A nanobody against the small subunit of exodeoxyribonuclease 7

A helical surface rich in charged and polar side chains poses an awkward problem for a binder. Water already satisfies such groups well, so whatever covers them must offer comparable partners, and where acids and bases lie close together, a charge that attracts one neighbor may repel the next. The target here, the exodeoxyribonuclease 7 small subunit from Thermodesulfobacteriota, presents a surface of this kind, and the binder is a nanobody (VHH). Every structure and every judgment of binding below comes from computation, not from experiment.

Target sequence: MAKSISFEEALNNLEDCVQRLEQDNLPIDEAFQLYEAGIKNAQRCQKSLQNIETKVERLSRTSDGKLKTSELDLIN

Starting nanobody: QLQLVESGGGLVQAGGSMRLSCAASGTISHLYVGWHRQAPGKQRELVAKIFIEAPYYDDSVKGRFTISRDNTKNTVYLQMNSLKVEDTAVYYCAAWNYPNPDLVYWGQGTQVTVSS

Residues are numbered sequentially along each chain, not by an antibody convention. Each round mutates the best design so far, called the incumbent, and compares the variant with it.

Round 1 makes two mutations in the nanobody, H30E in CDR1 and Y98H in CDR3. The starting design has no reliable placement on the target, so neither old residue has contacts to describe. Predicted affinity falls, and the start remains the incumbent. The variant cannot be placed reliably either, which leaves the decline without a structural explanation.

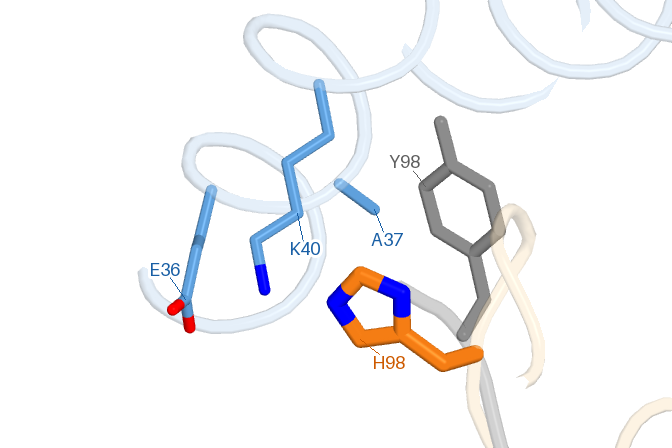
Y98H is shown near target E36, A37 and K40, with the old binder laid onto the new pose, the old side chain in gray, the new one in orange and target residues in blue. These views use one predicted model apiece and draw its polar contacts as dashes; the text goes by what most predictions agree on, which may be fewer bonds.

Round 2 tries H30R alone, again replacing a histidine whose contacts are unknown. Predicted affinity rises sharply, and the variant becomes the incumbent. The nanobody now takes a defined position, in which its R30 lies against target N12 and forms a salt bridge with target D16. A long cationic side chain probably suits this spot because it can reach the carboxylate while also resting on the neighboring turn of the helix.

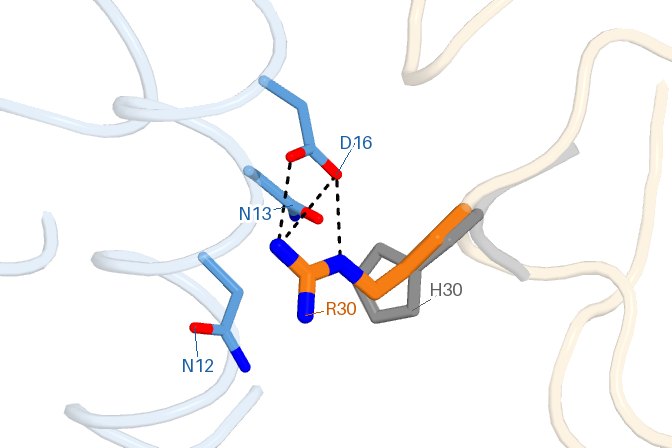
H30R is shown with target N12, N13 and D16.

Round 3 pairs I52L in CDR2 with Y98F. In the incumbent, I52 nestles against target N13, D16 and C17, while Y98 leans on target R20 and Q23 and hydrogen-bonds to the backbone of D24. The result is a large fall in predicted affinity, and both mutations are dropped. No dependable pose emerges. Leucine branches farther from the backbone than isoleucine, and phenylalanine lacks the tyrosine hydroxyl, but this round cannot tell which difference matters.

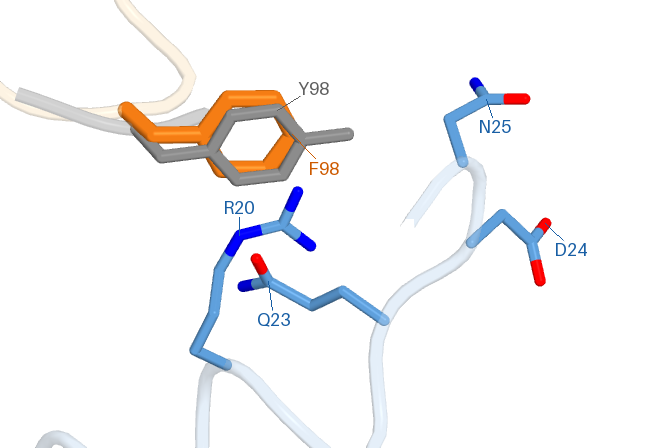
Y98F is shown with target R20, Q23, D24 and N25, the variant overlaid on the earlier design's pose.

Round 4 combines Y32K in CDR1 with E53Q in CDR2. Y32 rests on target R20 and hydrogen-bonds to both R20 and E30, while E53 makes a hydrogen bond to target N41 and a salt bridge to R44. Predicted affinity falls, so the incumbent stands. The variant sits differently on the target, with K32 pairing with target D16 and the backbone of Q53 bonding to target Q19. Adding a positive charge while removing a negative one plausibly spoils the polar match that supports the earlier arrangement.

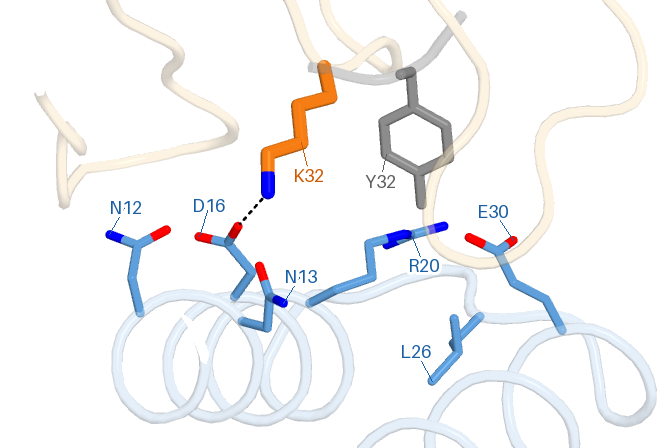
Y32K is shown among target N12, N13, D16, R20, L26 and E30.

Round 5 introduces R30A together with P55Q in CDR2. R30 engages target N12 and D16, and P55 touches target Q33. Predicted affinity falls steeply, and neither mutation is kept. The variant has no well-defined place on the target. Alanine cannot make the arginine's salt bridge, which is a likely cause given round 2, although the glutamine may contribute.

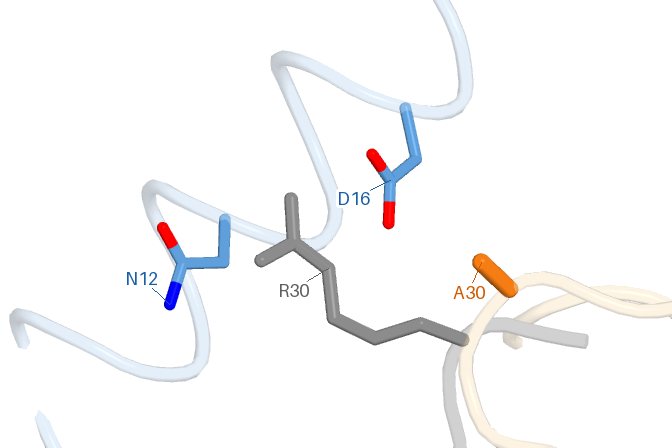
R30A is shown with target N12 and D16.

Round 6 alters two aromatic residues, through Y32W and, in CDR2, F51N. Y32 links target R20 and E30, and F51 lies across target D16, R20 and L34. There is a large fall in predicted affinity, and the incumbent is retained. Where this variant would sit is uncertain. Tryptophan is bulkier than tyrosine and has no hydroxyl, while asparagine offers little nonpolar surface, so either could disrupt the fit around target R20.

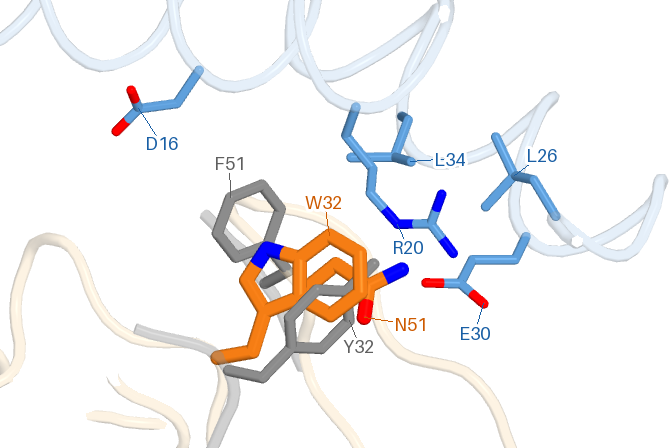
Y32W and F51N are shown with target D16, R20, L26, E30 and L34, the variant superimposed on the earlier design's pose.

Round 7 makes the single CDR2 mutation Y56E, replacing a ring that covers target P27, D29 and E30. Predicted affinity falls, and the variant is set aside. E56 still touches D29 and E30 and gains a hydrogen bond to the E30 backbone, but its carboxylate lies close to that of D29. Binder P55 also loses contact with target Q33. Repulsion from this acidic patch probably outweighs the new bond.

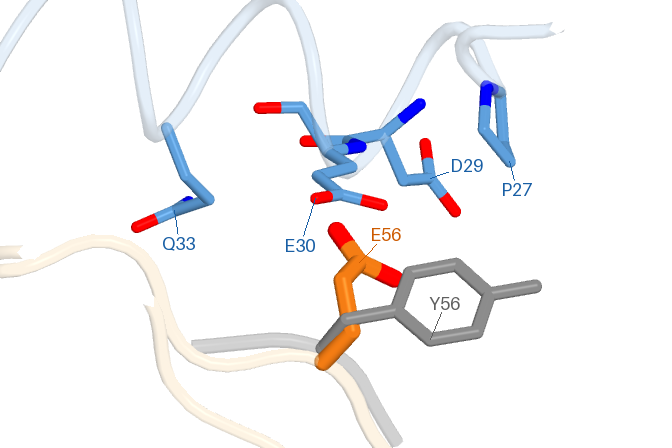
Y56E is shown with target P27, D29, E30 and Q33.

Round 8 tests R30K, exchanging the arginine that meets target N12 and D16 for another basic residue. Predicted affinity falls by a wide margin, and arginine stays. K30 preserves the salt bridge to D16 but no longer lies against N12. Farther off, binder P55 parts from target Q33, and binder K62 loses a salt bridge to target D29. Charge alone seems insufficient here, and the broad, flat guanidinium group may supply packing that lysine cannot.

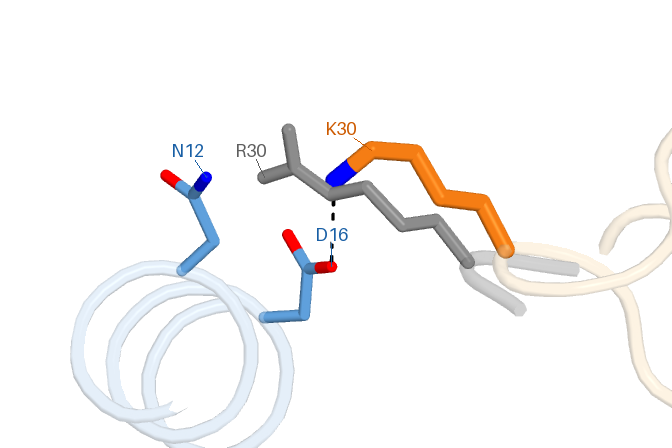
R30K is shown with target N12 and D16.

Round 9 changes two neighbors, with P55N and Y56I. The proline touches target Q33, and the tyrosine spans target P27, D29 and E30. Predicted affinity rises, and both mutations join R30 in a new incumbent. N55 hydrogen-bonds through its backbone to Q33, and I56 keeps contact with D29 and E30, although binder K62 gives up its bridge to D29. Replacing proline frees a backbone NH and relaxes the loop, while isoleucine covers the acids without adding charge. Either effect could account for the gain.

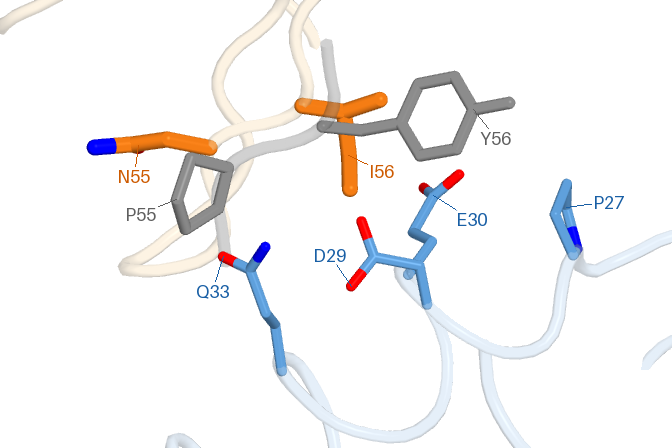
Y56I and P55N are shown with target P27, D29, E30 and Q33.

Round 10 places Y98F and P99K in CDR3. In this incumbent Y98 rests on target R20 and Q23, and P99 only grazes Q23. A rise in predicted affinity follows, and the pair is carried forward. F98 now contacts target Q19 as well as R20 and Q23, and K99 hydrogen-bonds to Q19. Engaging that glutamine is the likely benefit, though the two contributions cannot be separated. That F98 is accommodated here hints that I52L is the more damaging change in round 3, but the backgrounds differ.

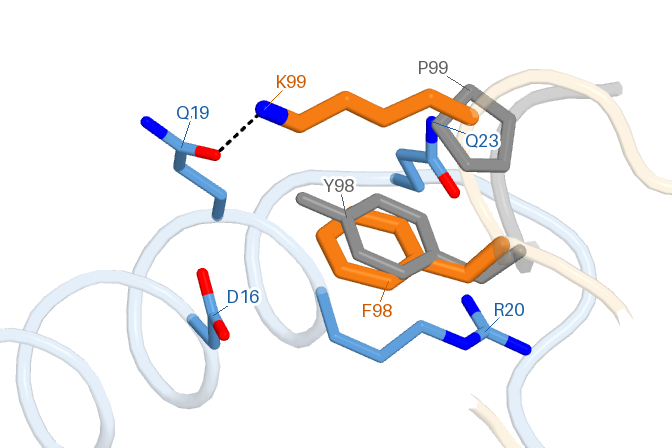
Y98F and P99K are shown with target D16, Q19, R20 and Q23.

Round 11 makes A54Y in CDR2, where the alanine tucks against target Q33 and L34. Predicted affinity falls heavily, leaving the incumbent in place. Y54 keeps both contacts and adds packing and a hydrogen bond with target E30. However, binder Y32 loses its own bond to E30, F51 leaves target R20, and I52 leaves target D16. The large ring appears to make room for itself at its neighbors' expense.

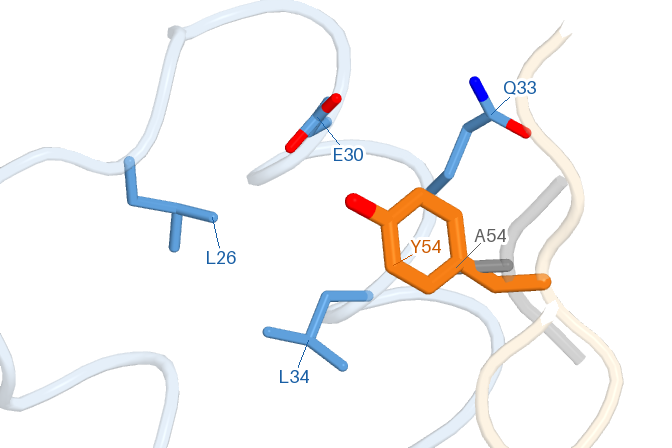
A54Y is shown with target L26, E30, Q33 and L34.

Round 12 couples R30N with K99T. R30 holds target N12 and D16, and K99 bonds to target Q19. The fall in predicted affinity is large, and both mutations are discarded. No trustworthy arrangement of the complex is found. The shorter, neutral side chains may fail to reach their partners, and the other variants at position 30 suggest that losing arginine is at least part of the cause.

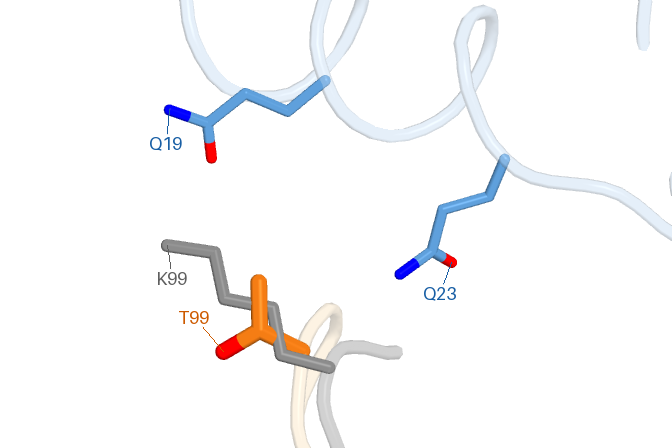
K99T is shown with target Q19 and Q23, the variant overlaid on the earlier design's pose.

Round 13 repeats R30K on the present incumbent, whose arginine still contacts target N12 and D16. Predicted affinity falls, though less severely than in round 8, and R30 is retained. Once more lysine keeps the salt bridge and forfeits the contact with N12. The same pattern in two backgrounds supports the inference that the shape of arginine matters along with its charge.

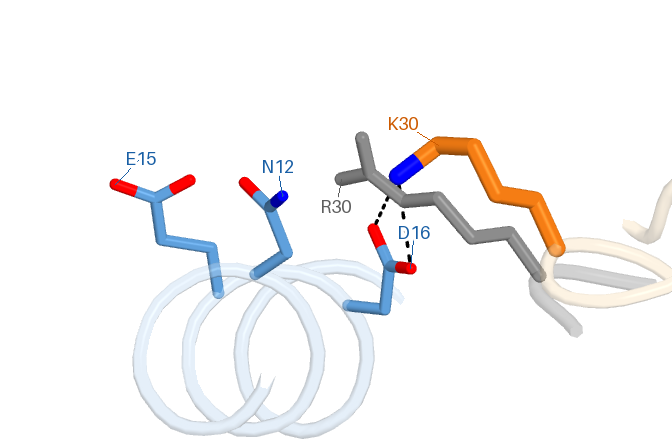
R30K is shown with target N12, E15 and D16.

Round 14 joins N55I to L103N in CDR3. N55 bonds through its backbone to target Q33, whereas L103 has no persistent contact with the target. Predicted affinity is essentially unchanged, and the incumbent keeps its place. I55 makes the same backbone bond, and N103 likewise finds no lasting partner. Position 55 thus seems to act mainly through its main chain, which also makes P55Q the less likely culprit in round 5.

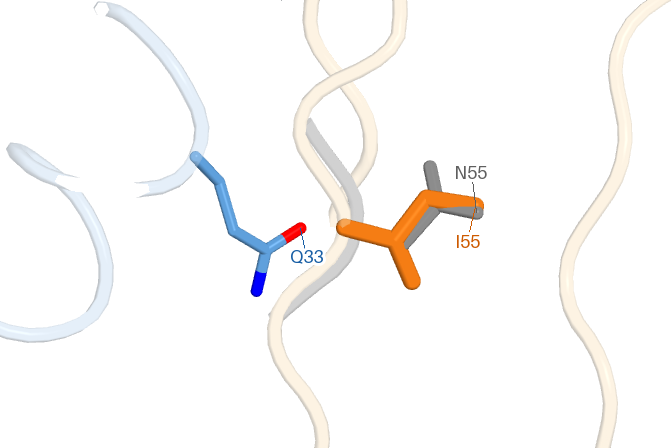
N55I is shown with target Q33.

Round 15 brings K49Y and I52G into CDR2. K49 forms a salt bridge with target E30, and I52 fits against target N13, D16 and C17. Predicted affinity falls sharply, and the variant is rejected. Its position on the target is unresolved. Tyrosine cannot replace the ion pair, and glycine removes packing surface while loosening the backbone, so either or both may be responsible.

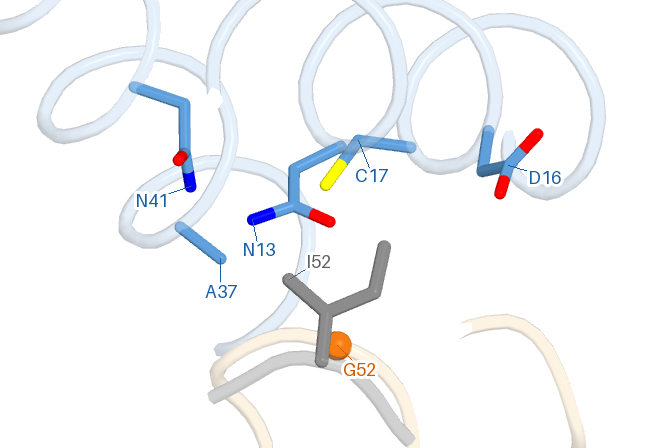
I52G is shown with target N13, D16, C17, A37 and N41, the variant superimposed on the earlier design's pose.

Round 16 combines R30Q with F51E. R30 meets target N12 and D16, and F51 lies on target R20 and L34. Predicted affinity falls far below that of the incumbent, and neither mutation is adopted. The variant settles into no convincing pose. Glutamine lacks the charge to pair with D16, and a carboxylate would be costly to bury against L34, so both are plausible causes.

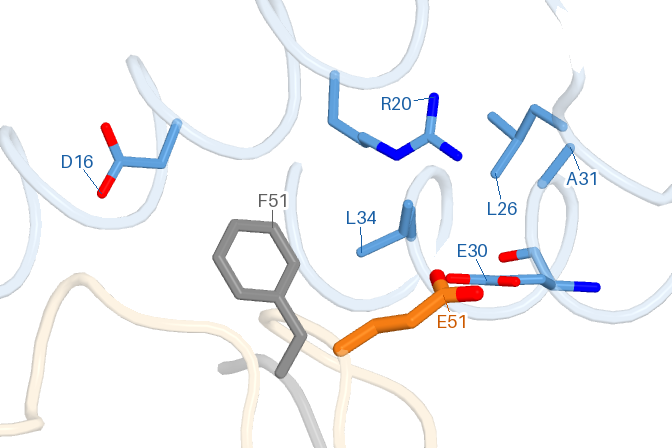
F51E is shown with target D16, R20, L26, E30, A31 and L34, the variant laid onto the earlier design's pose.

The best design of the series is the incumbent from round 10, which carries H30R, P55N, Y56I, Y98F and P99K. Its predicted affinity is far above that of the start, and its interface is modelled with confidence.

Final nanobody: QLQLVESGGGLVQAGGSMRLSCAASGTISRLYVGWHRQAPGKQRELVAKIFIEANIYDDSVKGRFTISRDNTKNTVYLQMNSLKVEDTAVYYCAAWNFKNPDLVYWGQGTQVTVSS

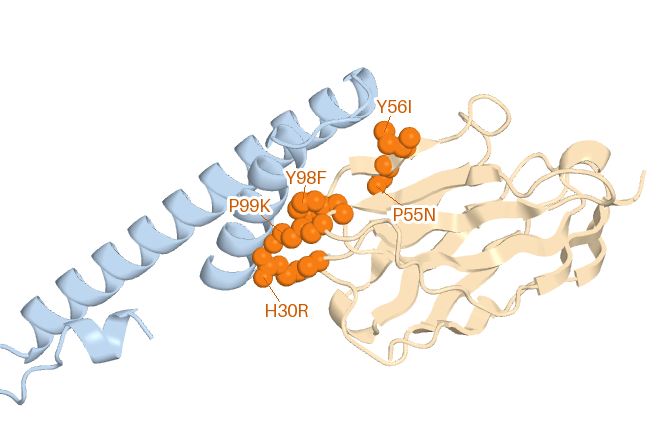
The whole final complex is shown with the target in pale blue, the binder in pale orange and the side chains that differ from the start as orange spheres.

Against this target, the predictions favor a binder that answers the charged groups of the helices while laying nonpolar side chains between them. The clearest preference is for arginine at binder position 30, where it both pairs with target D16 and covers N12. The best design also sets K49 against target E30, E53 against target N41 and R44, and Y32 between target R20 and E30. Packing comes from an aromatic F51 on target R20 and L34 and a beta-branched I52 on target N13, D16 and C17. These five positions are mutated only in pairs, so their individual importance is less certain.

Elsewhere the predictions favor a small residue at binder position 54, a backbone at 55 that can bond to target Q33, and an uncharged, nonpolar side chain at 56. In CDR3 they favor the combination of F98 and K99 near target Q19. They disfavor bulk at 54, a negative charge at 56 beside target D29, and variants that strip the packing from 51 or 52. They also disfavor every tested variant that replaces R30, even the one that keeps its charge.